This site poses a problem of mixed chemistry: leucines, isoleucines and a tryptophan lie among lysines, an aspartate and exposed backbone. A binder must cover the greasy parts without burying polar groups unpaired. The target is coenzyme Q-binding protein COQ10 START domain-containing protein from Pseudomonadota, and the binder is a 70-residue minibinder.

Target: MIHIHKTALVPYRSRDMFTLVNDIDAYPRFLPWCKSTTILSQTSSQIVATITMGSVGLEKSFTTTNVIKPDESIEIHLLEGPFSQLQGRWTFQPLGEEGCKISLTMEFEISNQLLRMSLGPIFSKIVNSLVDAFVQRANELYGKS

Starting binder: QPDLLLAIAVEAFQQSKHTSVDDAVAAILKGKFGFSKAARKEVKKNKKTFKAQYKFVKKIMNADDDDDDD

Structure prediction before any mutation:
């Protein structure tokens, strides 16, 4: 079981950071590992989505159900994919009126040896970089100058 | 077989992080990284797909790397 925990402090409201992370349709535009996304269903409290990682000649897909507390948290649960286990949690903690502590905890396991040797290192790097990728995107969308 | 090609790409990258994709393919086919004959044959048979996978691995694993020289 691989455990990853990352945090960042940002000068953007928790609502804005939540909206950015919850907009799964936008992921292929700014996450270089993300080839495509498909929203299978969506309400204010739940998203079921398939995320395809890769590029030309490489595709690995997984489907999650995300349990949402609007503006506060997103819990990620695996429905289907190359992982034997995948779960995660985003949290968006307000810091005063204009700031936010964004946090990600992710855990995954790959029981298939060939996939663990191939996808394991790749996914670990992707997840370790996720918080920073969203901070960079937030700077692009919300930052002044 | 796609999973095998990706595993070969990850292993080859981990052993030779600065090698260009063409040099990595040549080195694999010459037996430099110790892959089996079956693994090397799979790379040769699927050279275009392997190159795409190797480039992806290199891009992802170097995402926070400031060294762009190949």
């Amino acid at each position: 079981m691989i455990h990853i925990h990352k945090t960042a402090l940002v000068p953007y409201r928790s609502r804005d950071m939540f909206t950015l992370v919850n907009d799964i349709d936008a992921y292929p535009r700014f996450l270089p590992w993300c080839k495509s996304t498909t929203i299978l269903s969506q309400t204010s409290s739940q998203i079921v989505a398939t995320i395809t990682m890769g590029s030309v000649g490489l595709e690995k897909s997984f489907t999650t159900t995300n349990v949402i507390k609007p503006d506060e948290s997103i819990e990620i649960h695996l429905l289907e994919g190359p992982f034997s286990q995948l779960q995660g949690r985003w949290t968006f903690q307000p810091l005063g009126e204009e700031g936010c502590k964004i946090s990600l905890t992710m855990e995954f396991e790959i029981s298939n040896q060939l996939l663990r040797m191939s996808l394991g290192p790749i996914f670990s790097k992707i997840v370790n970089s996720l918080v920073d990728a969203f901070v960079q995107r937030a700077n692009e969308l919300y930052g002044k100058s | 077989q796609p999973d095998l090609l990706l595993a070969i790409a990850v292993e080859a990258f981990q052993q030779s992080k600065h090698t260009s994709v063409d040099d990595a393919v040549a080195a694999i086919l010459k037996g430099k990284f110790g892959f089996s004959k079956a693994a090397r044959k799979e790379v040769k048979k699927n050279k275009k797909t392997f190159k795409a996978q190797y480039k992806f691995v290199k891009k992802i694993m170097n995402a926070d790397d400031d060294d762009d020289d190949d």

All structures and effects here are computed, and real binding may differ. Substitutions are always in the binder, and each variant is compared with the reference, the best design so far.

What do L6Y in helix 1 and A52L and I60M in helix 4 do?

Result: The variant is predicted to weaken binding sharply. In the reference, binder L6 rests against target L58, S118 and I122, I60 against target W33 and K125, and A52 grazes target S55 and V56. The variant cannot be placed reliably, so its contacts are unknown. Tyrosine may be too bulky at position 6.

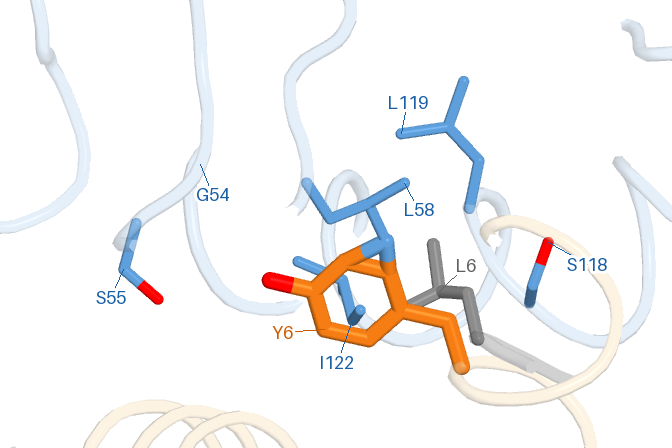
L6Y near target L58, S118 and I122, with the old side chain gray, the new one orange and target residues blue. In every panel, a dashed line is a polar contact in that particular model; the description keeps to bonds found in a majority of the models.

How do A7Y, K59Q and I60V fare?

Result: They are predicted to improve binding, and this variant becomes the reference. Alanine 7 touches target S118, whereas tyrosine reaches target L114 and M117, plausibly covering more nonpolar surface. Binder Q59 keeps the hydrogen bond to target P32's backbone. Position 60 trades target W33 for I126 while retaining K125.

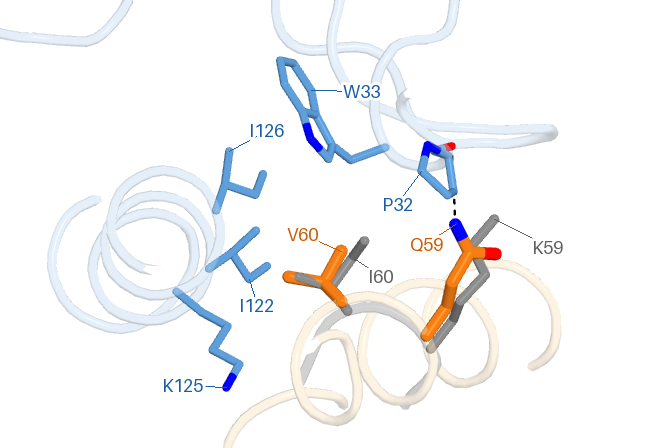
I60V and K59Q with target P32, W33, K125 and I126.

What follows from S20T, Q53I and A63L?

Result: This is a better predicted binder, and all three are carried forward. Position 53 gives up a hydrogen bond to target G57's backbone but offers target L58 a fully nonpolar partner. Binder L63, in the tail, meets target S129 and hydrogen-bonds through its backbone to target K125, which alanine only brushes. Position 20 stays off the interface.

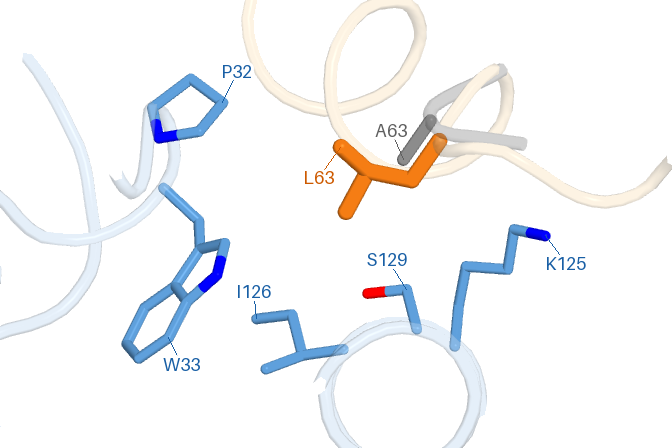
A63L with target K125, I126 and S129.

What about Y7L, I53L and D65E?

Result: The variant scores below the reference. Binder L7 keeps target L114 and M117 and adds S118, while L53 still meets target L58. Binder E65, however, loses the salt bridge that D65 makes with target K125. The longer acid may position its charge less well.

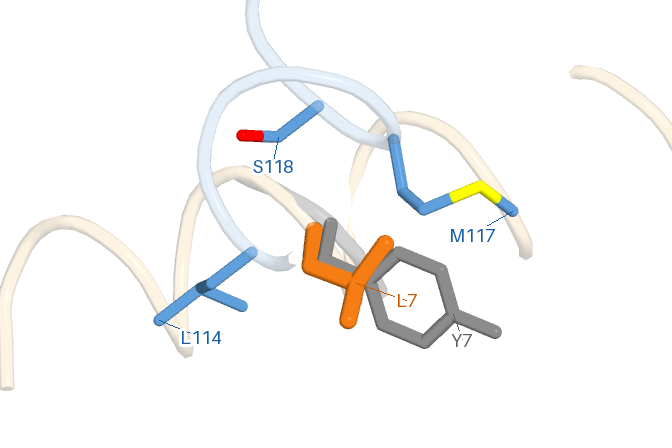
Y7L with target L114, M117 and S118.

How does the site take P2V, L4E and F56W?

Result: Predicted binding is essentially unchanged, so the reference stays. Binder F56 lies against target W33, G54, S55 and L58. Tryptophan keeps these, adds target M53 and I122, and hydrogen-bonds to G54's backbone. Binder V2 reaches target L58, and position 4 still skims target L114. The extra contacts bring no net gain.

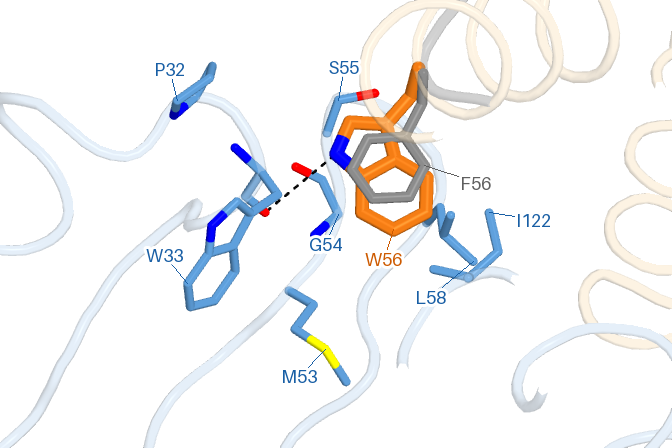
F56W with target W33, M53, G54, L58 and I122.

What happens with T49Q, K55R and L63P?

Result: The variant scores level with the reference and is set aside. Binder Q49 gains a hydrogen bond to target G57's backbone, and position 55 stays clear of the target. Proline 63 loses leucine's contacts with target K125 and S129, so these are perhaps dispensable or offset by the new bond.

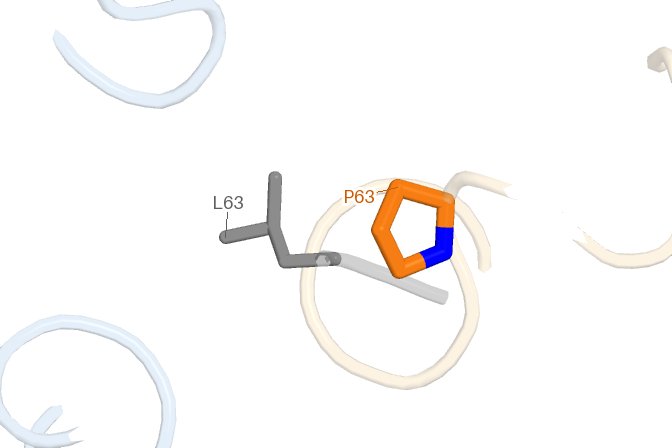
L63P, with the old binder laid onto the new pose and no target residue close enough to draw.

What if Y7L is combined with P2V and L4I?

Result: Predicted binding holds steady, and the reference remains. Binder V2 meets target L58, I4 settles against target L114, and L7 again covers target L114, M117 and S118. Leucine seems acceptable at position 7, which points toward D65E or I53L in the earlier Y7L variant.

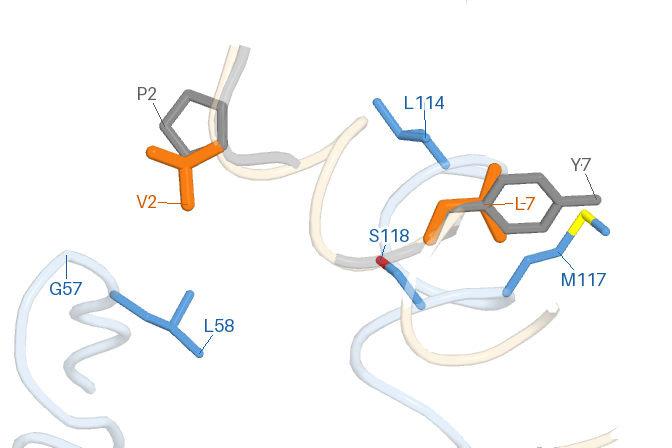
Y7L and P2V with target L58, L114, M117 and S118.

Where do L6F, F56H and D67E lead?

Result: They are predicted to impair binding severely. Binder F6 adds target L119 and I122, but the smaller, more polar H56 loses target L58. Binder E67 escapes the like charge of target D132. Crowding at position 6 or poorer nonpolar cover at 56 could outweigh that relief.

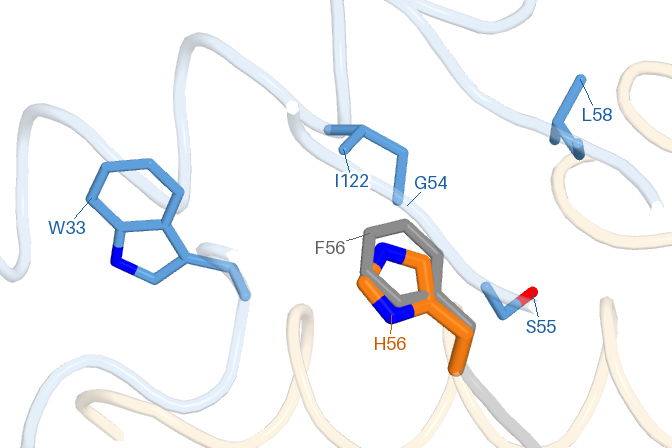
F56H with target W33, G54, S55 and L58.

How do L4S, L6N and F56Y compare?

Result: This is a much poorer predicted binder. Binder N6 loses target S118 and sets a polar amide against target L58. Binder Y56 hydrogen-bonds to the backbone of target W33 and G54, while S4 only skims target L114. Every replacement of L6 so far accompanies a large loss, suggesting that leucine's shape and greasiness both matter.

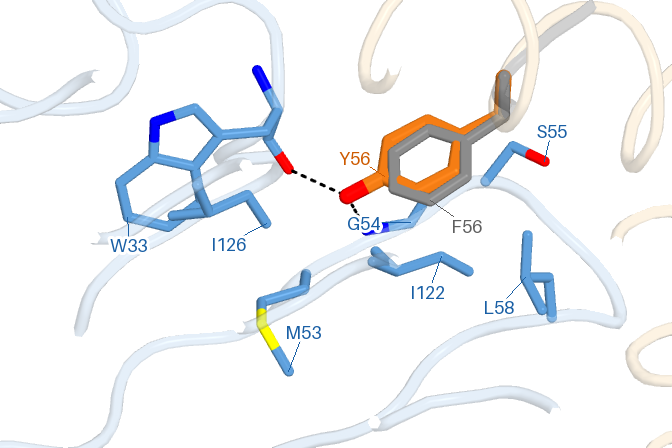
F56Y with target W33, G54, S55 and L58.

What is the effect of Q1F, D3I and L63W?

Result: The variant scores far below the reference. Binder F1 reaches target L58 and K60, and W63 spreads across target L31, P32, W33, I126, S129 and A133. However, I3 cannot form aspartate's salt bridge with target K60, and binder L6 leaves target L58. The added bulk may displace more useful contacts.

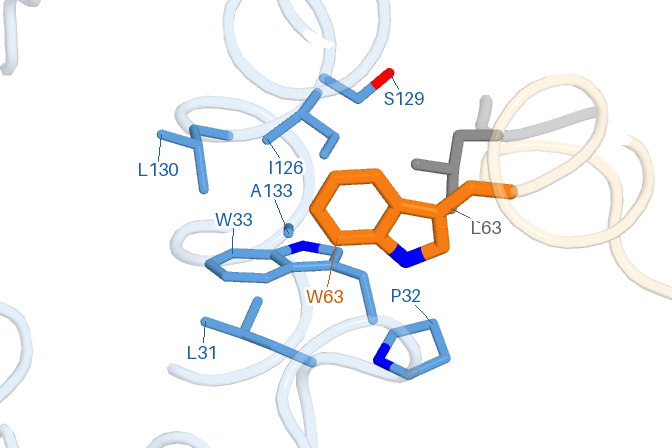
L63W with target P32, W33, I126 and S129.

What comes of K17P, K30A and A52E?

Result: The substitutions are predicted to strengthen binding, giving a new reference. Binder E52 lies against target V56, which alanine only grazes, presumably using its longer carbon stem. Positions 17 and 30 make no lasting target contact, though they could affect the fold or overall charge. The contacts alone do not settle the cause.

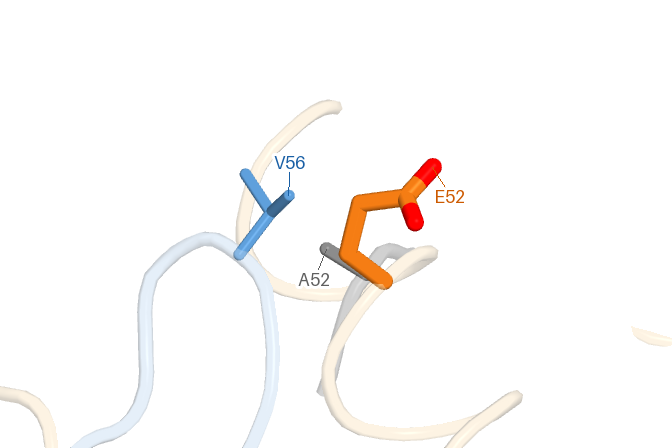
A52E with target V56.

How does the design respond to F56Y, V57I and D66E?

Result: Predicted binding weakens. Binder Y56 keeps phenylalanine's partners and again hydrogen-bonds to the backbone of target W33 and G54, while I57 largely loses valine's contact with target I122. Binder E66 avoids target D132. The hydroxyl may not repay the cost of burial, or isoleucine may fit less well.

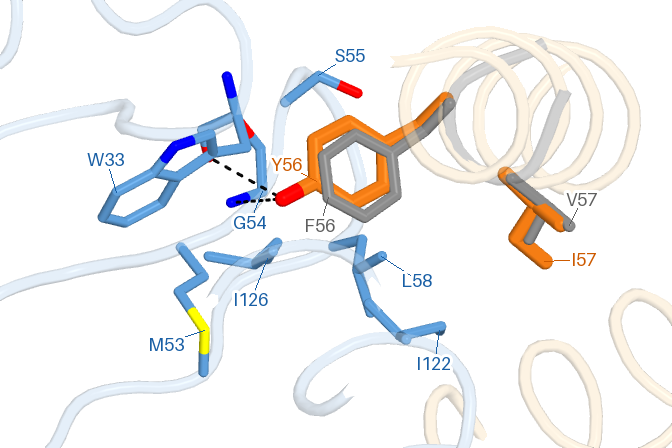
F56Y and V57I with target W33, G54, L58 and I122.

What do E11Q, T19A and D64G bring?

Result: The variant scores about the same and is not kept. Binder Q11 gains a hydrogen bond to target M117's backbone, G64 removes a negative charge near target D132, and position 19 stays off the interface. These peripheral changes seem to matter little.

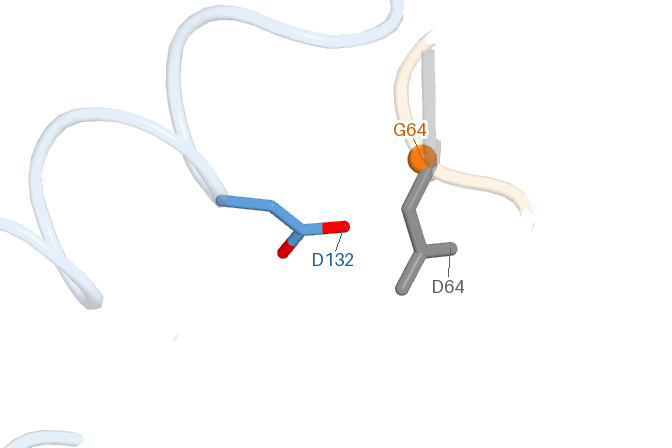
D64G with target D132.

What about P2A, S16N and A26D?

Result: Predicted binding hardly moves, leaving the reference in place. Alanine 2 brushes target G57 just as proline does, and positions 16 and 26 make no lasting contact either way.

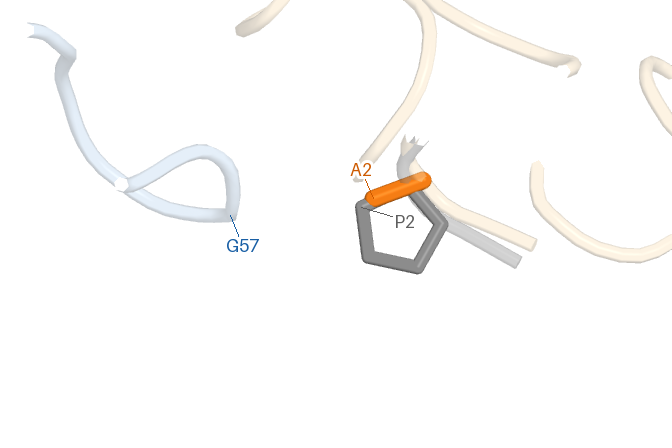
P2A with target G57.

What happens with P2M, D3G and L4A?

Result: The variant is a far poorer predicted binder. Binder M2 reaches target L58 and A4 still skims target L114, but G3 loses the salt bridge to target K60. As in the D3I variant, binder L6 leaves target L58, suggesting that D3 helps position helix 1. Glycine may also loosen the helix.

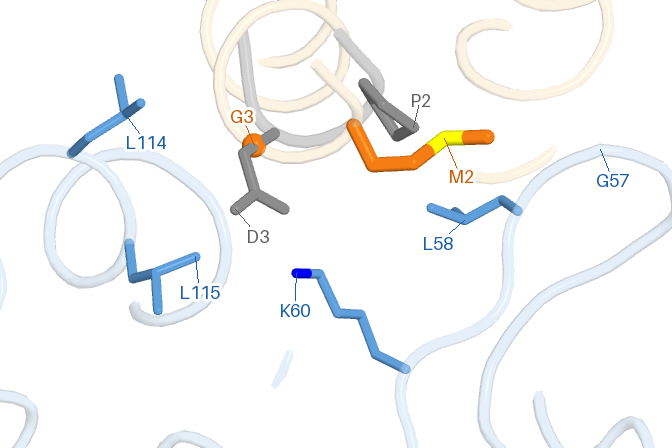
D3G and P2M with target L58, K60 and L114.

How do I53F, Q59R and M61E fare?

Result: Together they are predicted to impair binding. Binder F53 adds target G57 to L58, and R59 stays against target P32. Binder E61 loses methionine's contact with target P121 and only brushes K125. A nonpolar side chain may suit position 61 better, even beside a lysine.

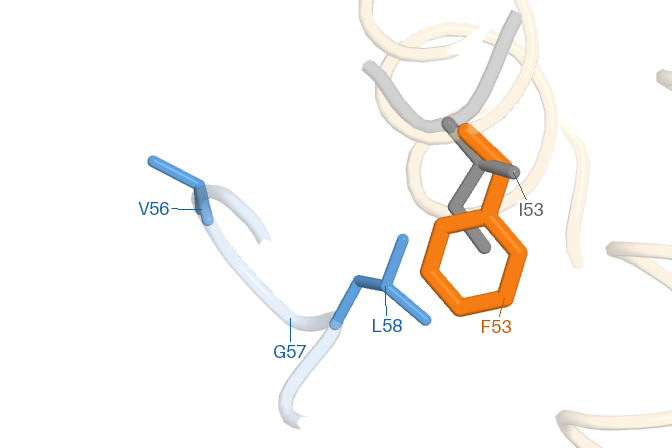
I53F with target G57 and L58.

The best design overall carries A7Y, K17P, S20T, K30A, A52E, Q53I, K59Q, I60V and A63L. It is a far better predicted binder than the start, with a confidently modelled interface.

Final binder: QPDLLLYIAVEAFQQSPHTTVDDAVAAILAGKFGFSKAARKEVKKNKKTFKEIYKFVKQVMNLDDDDDDD

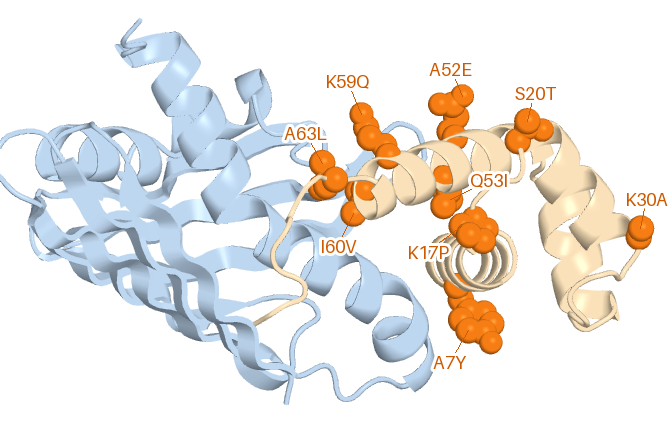
The final complex, with the target pale blue, the binder pale orange and side chains that differ from the start as orange spheres.

Because substitutions come in groups, lessons about single positions are inferences. In binder helix 1, the predictions favor aspartate at 3 for target K60, leucine at 6 for target L58 and S118, and tyrosine or leucine at 7 for target L114 and M117. Binder V10, never varied, covers target S118, P121 and I122.

In helix 4, they favor phenylalanine or tryptophan at 56 against target W33 and L58, surrounded by nonpolar I53, V57, V60 and M61, with E52 against target V56 and Q59 against target P32. In the tail, they favor keeping D65 paired with target K125.

They disfavor aromatic or polar residues at 6, histidine or tyrosine at 56, an acid at 61, and loss of either salt bridge. Extra bulk or hydrogen bonds alone do not reliably improve predicted binding.